# Design review: a minibinder against a Cyprinidae C-type lectin domain-containing protein

The target is a C-type lectin domain-containing protein from Cyprinidae.

Target sequence: MRADIIFMQFEAADRNIRHRTETRKPKKWTKLYISFFFSLLSAPYLNVFSVNPELILIKENLMWSEALRYCRQNHVDLVSVHSEEIQRRVMNVVKWPSTEAVWLGLRHSCTVGIWFWVSGETVCYQNWAPGNGTSEEDCETAVRSGAVQSGGAQRWISRPETDKLNFICRRN

Starting binder sequence: SKQETIAALEKLVMENLGDDDKEMEIIAMLIKFILEDAGVDEKKVQKMLNMLRDAHINDGENGEEVVDDIKGITFALASQ

Predicted structure:
Amino acid sequence: MRADIIFMQFEAADRNIRHRTETRKPKKWTKLYISFFFSLLSAPYLNVFSVNPELILIKENLMWSEALRYCRQNHVDLVSVHSEEIQRRVMNVVKWPSTEAVWLGLRHSCTVGIWFWVSGETVCYQNWAPGNGTSEEDCETAVRSGAVQSGGAQRWISRPETDKLNFICRRN
Amino acid sequence: SKQETIAALEKLVMENLGDDDKEMEIIAMLIKFILEDAGVDEKKVQKMLNMLRDAHINDGENGEEVVDDIKGITFALASQ
Repeated sequence: MRADIIFMQFEAADRNIRHRTETRKPKKWTKLYISFFFSLLSAPYLNVFSVNPELILIKENLMWSEALRYCRQNHVDLVSVHSEEIQRRVMNVVKWPSTEAVWLGLRHSCTVGIWFWVSGETVCYQNWAPGNGTSEEDCETAVRSGAVQSGGAQRWISRPETDKLNFICRRN
Repeated sequence: SKQETIAALEKLVMENLGDDDKEMEIIAMLIKFILEDAGVDEKKVQKMLNMLRDAHINDGENGEEVVDDIKGITFALASQ
């Protein structure tokens, strides 16, 4: 893709912004956009698996978004199970949960139709139960997120994010 | 090339630091590039860009959550 094409697209976007009257308060987004931009530039270089994350099961029944906030406030993030080794550690941590499934850091986008780890790790390793993890999810009732079954084969299943489940945070 | 595109966007963001509207539009161009390179169809790309612009303009209750979702999706696709 040529730079002249990108420049033309930028000029068009800039014109659209200038035709909208911005009367908003000073934005809190400046640090967010800059951080976002440079994180994306670094993404091709974040090519290694997380070493050995310490995992903790939280035995509170929270919706997925509340579980995410809890992990990000108290630890690091919801767990990303991007390797078989981490899956084995998850199965050891999930020994006595109080819910039939346990939230992971796995989320579906209704906009683009993909499953992704909220921490950004590549979705390479998969452990979906049959019929789960498809690109087409039912988004009419709620956005769907990924959870690991508490028993049986402990595979990943798609659940509405409004379900209240136990969840796993990573601490590093 | 991808490297030339990214370098051009890098230069644009550095030239426009402190202008939130231009920074948002530059990040929108980077998101568009990444999604198109990952094979996301044009209609879905435009829908995601509109979500970003709406979150930016409205500065609404859920704006941060929308931007976080877009960030996670784009980051995952950039890692392909």

Every structure and binding outcome described here comes from computational prediction, not from measurement.

## 1. M24F and F75K

Introducing M24F and F75K is predicted to leave binding about the same. Binder position 24, in helix 2, rests against target Y33 as either residue. In helix 4, K75 keeps the phenylalanine's contacts with target S39, L40 and G120, gives up A43 and L46, and hydrogen-bonds to the S119 backbone. The polar contact may offset the lost packing. The starting design remains the baseline.

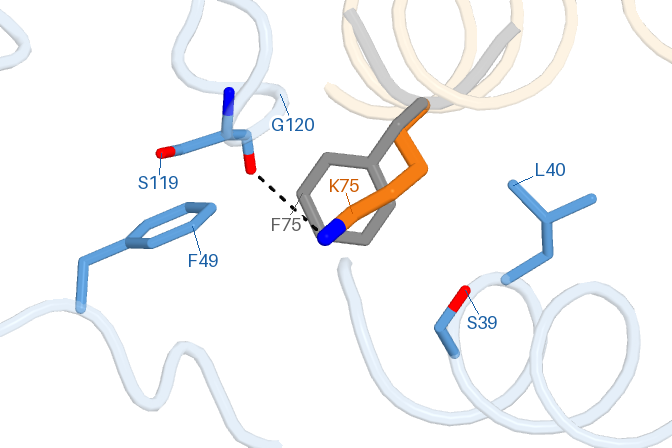
F75K near target S39, L40, S119 and G120, with the old binder overlaid on the new pose, the old side chain gray, the new one orange and target residues blue. Throughout, dashed lines are the polar contacts of just the one model drawn; the text goes by what most predictions agree on, which may be fewer bonds.

## 2. E25F and E64W

The mutant with E25F and E64W shows a loss in predicted affinity. In the baseline, binder E25 lies against target A13 and I17, and binder E64 against target W29. Aromatic rings might seem suited to these nonpolar neighbors, but the mutant cannot be placed reliably, so the cause of the loss is unclear. Neither mutation is kept.

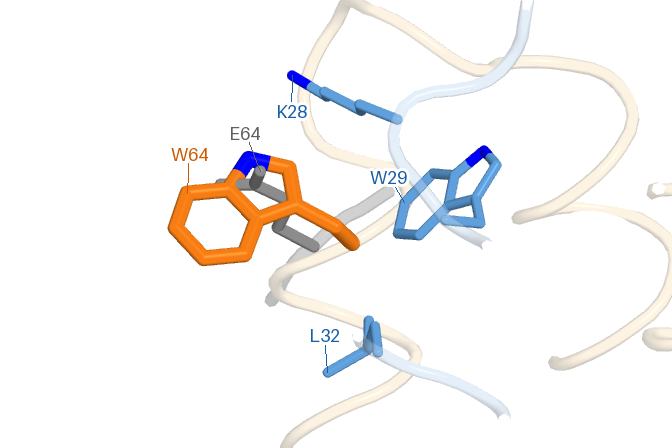
E64W overlaid on the baseline pose, with target K28, W29 and L32.

## 3. D69L and S79L

For D69L with S79L, the computed effect on binding is strongly unfavorable. Both sit in binder helix 4, where D69 forms a salt bridge with target R107, while binder S79 only grazes target A43, G120 and T122. Leucine cannot pair with arginine's charge, which makes D69L the likelier cause, although the mutant gives no dependable pose to check. The baseline stands.

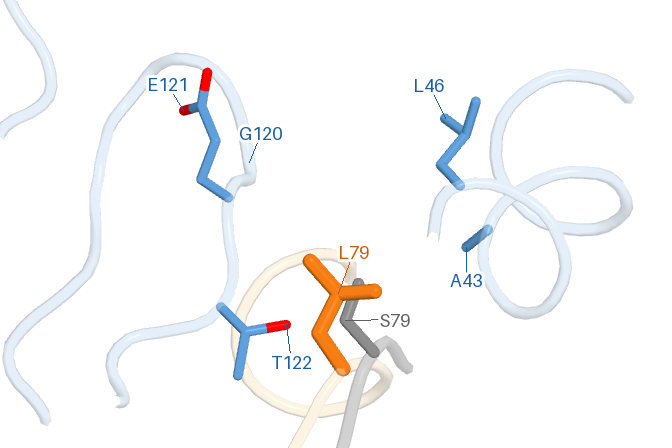
S79L on the baseline pose, beside target A43, L46, G120, E121 and T122.

## 4. E23F and L35Y

Adding E23F and L35Y to binder helix 2 should make binding weaker, according to the prediction. Position 23 switches from target I34 to Y33, and position 35 goes from no steady contact to brushing target V112. Binder K44 loses that valine, while binder D59 and D68 gain salt bridges to target K28 and R72. These mixed changes do not explain the decline, and the pair is dropped.

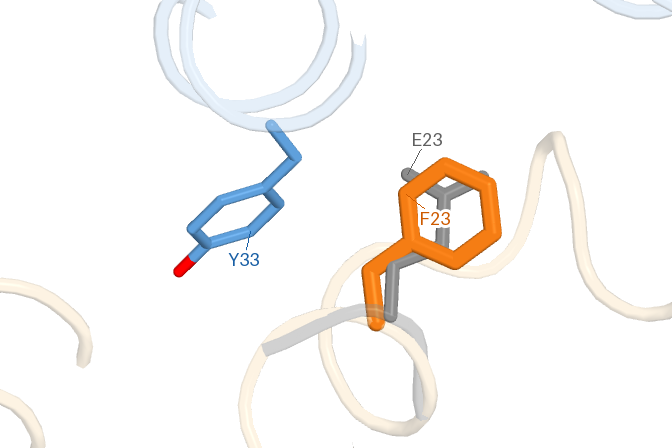
E23F beside target Y33, with the old binder overlaid on the new pose.

## 5. N58W and V67L

Introducing N58W and V67L is predicted to raise binding greatly. In helix 3, binder N58 has only a marginal contact with target R24, and W58 has no steady partner. In helix 4, V67 sits against target W29, L32 and F36, whereas L67 meets L32, Y33 and F36. The binder shifts, bringing its L30 onto target L41 and moving its I31 from target F36 to L40.

The longer leucine plausibly fits this hydrophobic target helix better, but an indirect contribution from W58 cannot be excluded. Both mutations enter the baseline.

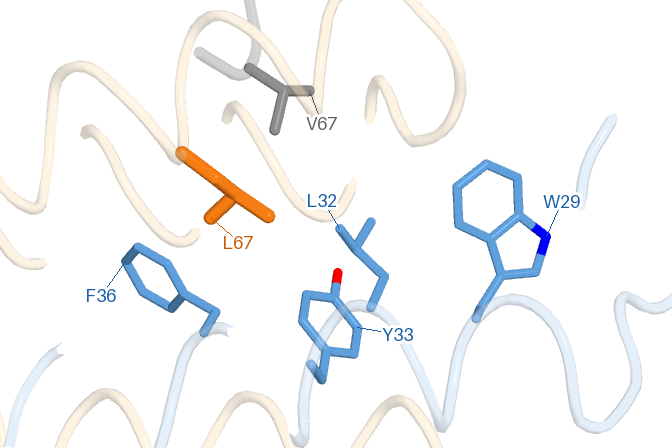
V67L among target W29, L32, Y33 and F36.

## 6. D68E and I70Q

The mutant with D68E and I70Q suffers a large loss in computed affinity. In baseline helix 4, D68 pairs with target R72 and I70 lies against target F36. Glutamate keeps the charge but lengthens its reach, and glutamine puts a polar amide into a hydrophobic contact. Either could be costly, and no reliable pose emerges to distinguish them. The baseline is unchanged.

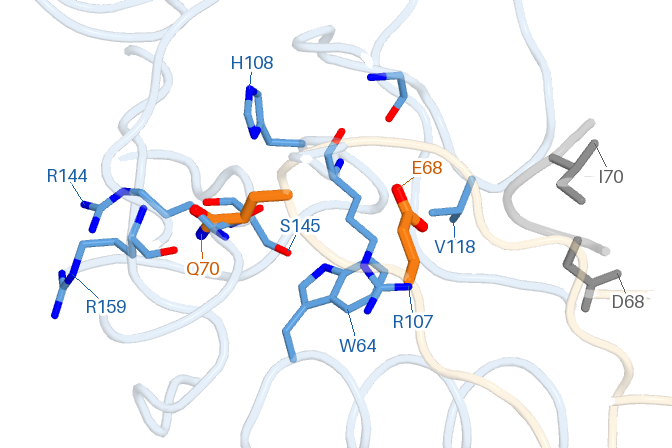
D68E and I70Q on the baseline pose, with target residues including R107, H108, F116 and V118.

## 7. E65P and L77Y

The predicted effect of E65P with L77Y is strongly unfavorable. Binder position 65 loses a faint contact with target R69, while Y77 retains the leucine's contact with target I114. The pose shifts, and in helix 1 binder L9 and E10 both leave target F37. Proline may distort helix 4, or the bulkier tyrosine may displace it. Neither is carried forward.

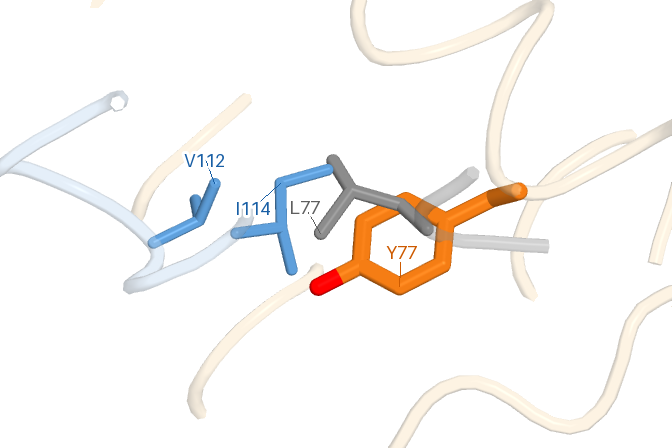
L77Y beside target V112 and I114.

## 8. F75Y and L77M

Adding F75Y and L77M is expected to make binding weaker. Binder F75 touches target L40, P44 and G120, whereas Y75 touches L40 and A43 and hydrogen-bonds to the L40 backbone. Binder M77 still meets target I114, in a shifted pose. An extra hydrogen bond need not repay altered packing, and flexible methionine may fit less snugly than leucine. The baseline stays.

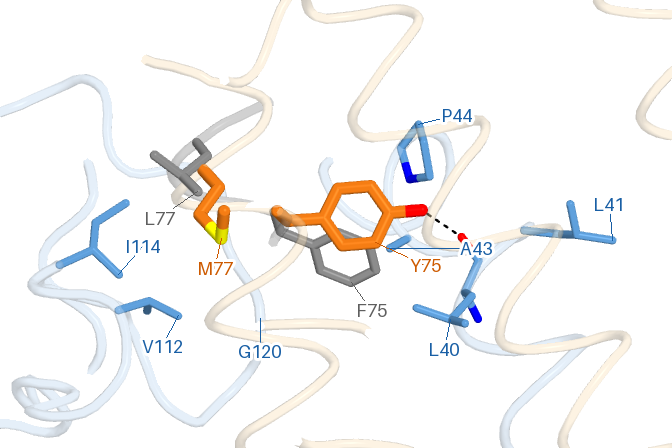
F75Y and L77M with target residues including L40, A43, P44, I114 and G120.

## 9. G60V and K71R

Introducing G60V and K71R raises predicted binding. In a binder loop, G60 hardly reaches target W29, but V60 packs against it and hydrogen-bonds to it through the binder backbone. Binder R71 keeps the lysine's contacts with target F36, S39 and L40 and adds a hydrogen bond to S39. As the pose adjusts, binder A55 and L67 also reach target W29.

Better burial of the tryptophan and the arginine's hydrogen bond are both plausible contributors. The pair joins the baseline.

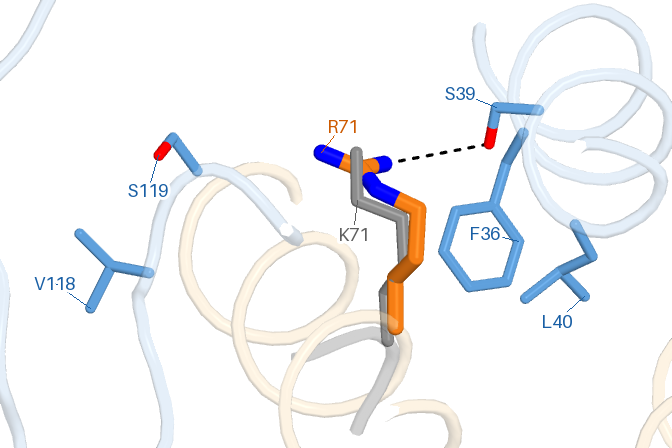
K71R with target F36, S39, L40, V118 and S119.

## 10. D69K and I73K

The mutant with D69K and I73K shows a steep fall in predicted affinity. These binder positions face the target's strands: D69 pairs with target R107 and touches F116, while I73 covers target S109, V112 and F116. The mutant has no trustworthy pose, but K69 would likely repel the arginine, and K73 would bring charge into a largely nonpolar patch. Both are set aside.

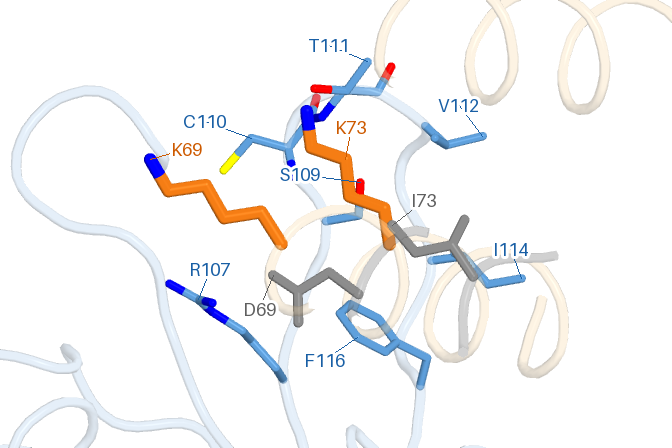
I73K and D69K on the baseline pose, with target residues including R107, S109, V112 and F116.

## 11. L9A and D69E

For L9A with D69E, the modelled effect on binding is strongly unfavorable. Binder position 9 still touches target F37 despite its smaller side chain. Binder E69 stays against target F116 but loses the salt bridge to R107, and the pose shifts. This suggests that the acid's length matters as well as its charge, although thinner packing at position 9 may share the blame. The baseline holds.

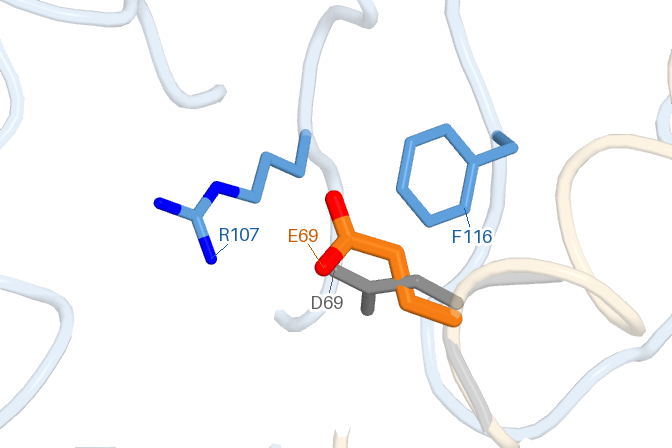
D69E beside target R107 and F116, with the old binder overlaid on the new pose.

## 12. K44R and L77A

Adding K44R and L77A is expected to make binding much weaker. Binder position 44, in helix 3, meets target V112 either way. Binder L77 covers target V112 and I114, but A77 scarcely reaches I114. Hydrogen bonds from binder D20 to target T30 and binder R71 to target S39 also disappear. Lost hydrophobic bulk at position 77 is the simplest reading, though it is not tested alone. Neither mutation is kept.

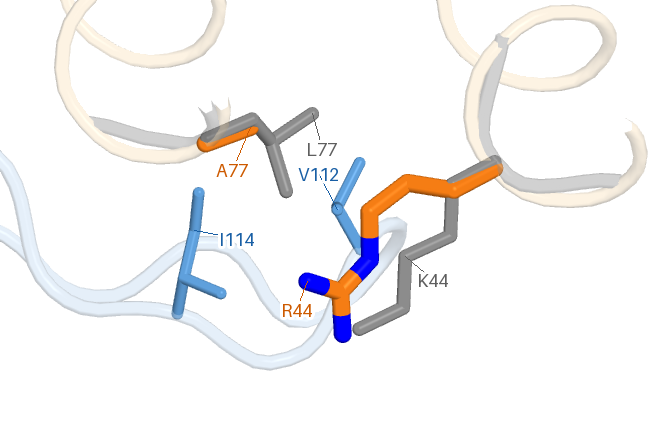
K44R and L77A near target V112 and I114, with the old binder overlaid on the new pose.

## 13. M24V and E64F

Introducing M24V and E64F leaves predicted binding essentially intact. Binder position 24 remains on target Y33, and position 64 on target L32, so both contacts seem to tolerate different side chains. Elsewhere, binder K22 gains a salt bridge to target D14, while binder R71 loses its hydrogen bond to target S39. With no clear gain, the baseline is retained.

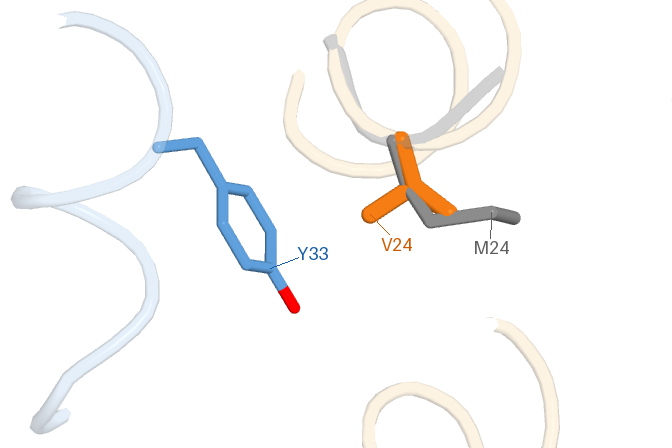
M24V beside target Y33, with the old binder overlaid on the new pose.

## 14. I26W and D59Q

The mutant with I26W and D59Q shows a large loss in modelled affinity. Binder I26, in helix 2, rests on target F37, whereas the binder's loop residue D59 only skims target R24 and K27. Tryptophan may be too large for the space beside F37, but without a reliable pose this remains conjecture. The pair is discarded.

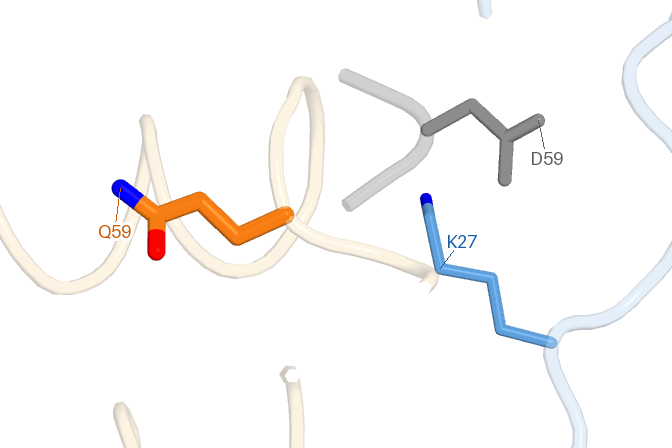
D59Q overlaid on the baseline pose, near target K27.

## 15. V13F and M48V

The computed effect of V13F with M48V is favorable. In helix 1, binder V13 reaches only target F37, while F13 spans Y33, I34 and F37. In helix 3, V48 retains little of the methionine's contact with target V112. Binder E23 gains a hydrogen bond to target T30, and binder L9 and I26 leave target F37.

The ring's wider coverage of an aromatic-rich surface probably helps, though its share cannot be separated from that of M48V. Both pass into the baseline.

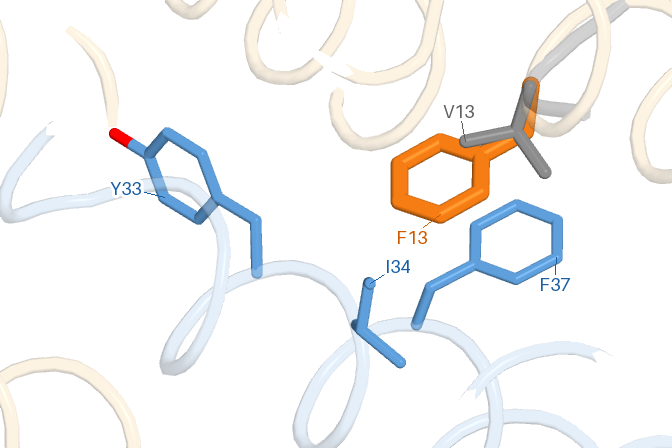
V13F with target Y33, I34 and F37, with the old binder overlaid on the new pose.

## 16. L17Y and H56I

Adding L17Y and H56I is predicted to weaken binding. Binder Y17, in a loop, keeps the leucine's contact with target I34 and adds T30. Binder H56 both packs against and hydrogen-bonds to target Y33, whereas I56 lies against target T21 and K25. The pose shifts, and binder E23 loses target T30. The new contacts may not make up for these lost polar anchors. The baseline is unchanged.

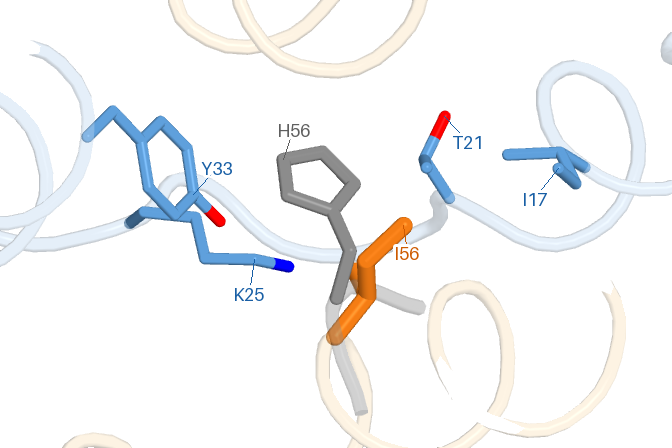
H56I with target I17, T21, K25 and Y33, with the old binder overlaid on the new pose.

## 17. M24W and L30D

Introducing M24W and L30D sharply lowers predicted binding. In the baseline, binder M24 touches target Y33, and binder L30 nestles among target F37, L40 and L41. The mutant cannot be placed with confidence. Burying aspartate in that hydrophobic cluster is the likelier problem, since mutants with F24 or V24 hold steady, although tryptophan could be too large. Neither mutation is adopted.

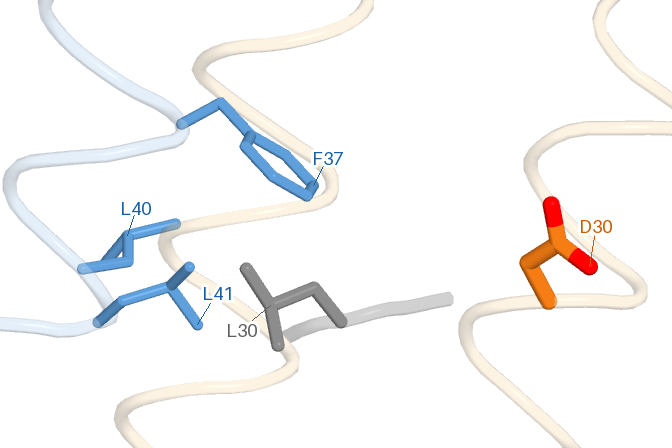
L30D on the baseline pose, among target F37, L40 and L41.

## The best design and what the target favors

The best design is mutant 15, which carries V13F, M48V, N58W, G60V, V67L and K71R. It is predicted to bind far better than the starting design, and its interface is modelled with confidence.

Final binder sequence: SKQETIAALEKLFMENLGDDDKEMEIIAMLIKFILEDAGVDEKKVQKVLNMLRDAHIWDVENGEEVLDDIRGITFALASQ

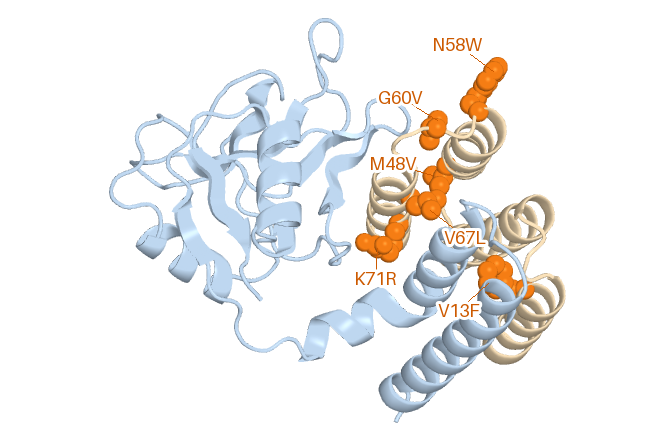
The whole final complex, with the target pale blue, the binder pale orange and side chains that differ from the start as orange spheres.

The predictions favor broad hydrophobic coverage of the target's helical surface from W29 to L41. On the binder, that means an aromatic ring at position 13 and aliphatic side chains at I27, L30, I31, L67 and I70. Around them, the favored design has V60 in a loop, R71 along target F36, S39 and L40, and hydrogen bonds from binder H56 and E23 to target Y33 and T30, respectively.

At the target's strands and adjoining loop, the predictions favor aspartate at binder position 69, opposite target R107, and binder I73 and L77 over the patch formed by target V112, I114 and F116. Every mutant that replaces binder D69 or L77 fares worse, even when the replacement is conservative.

Binder positions 24 and 64 appear more permissive, although mutants with tryptophan at either lose predicted affinity. The predictions argue against charged or polar side chains at binder positions 30, 70 and 73, proline at 65 and great bulk at 26. Because all mutations come in pairs, each single-position preference remains an inference.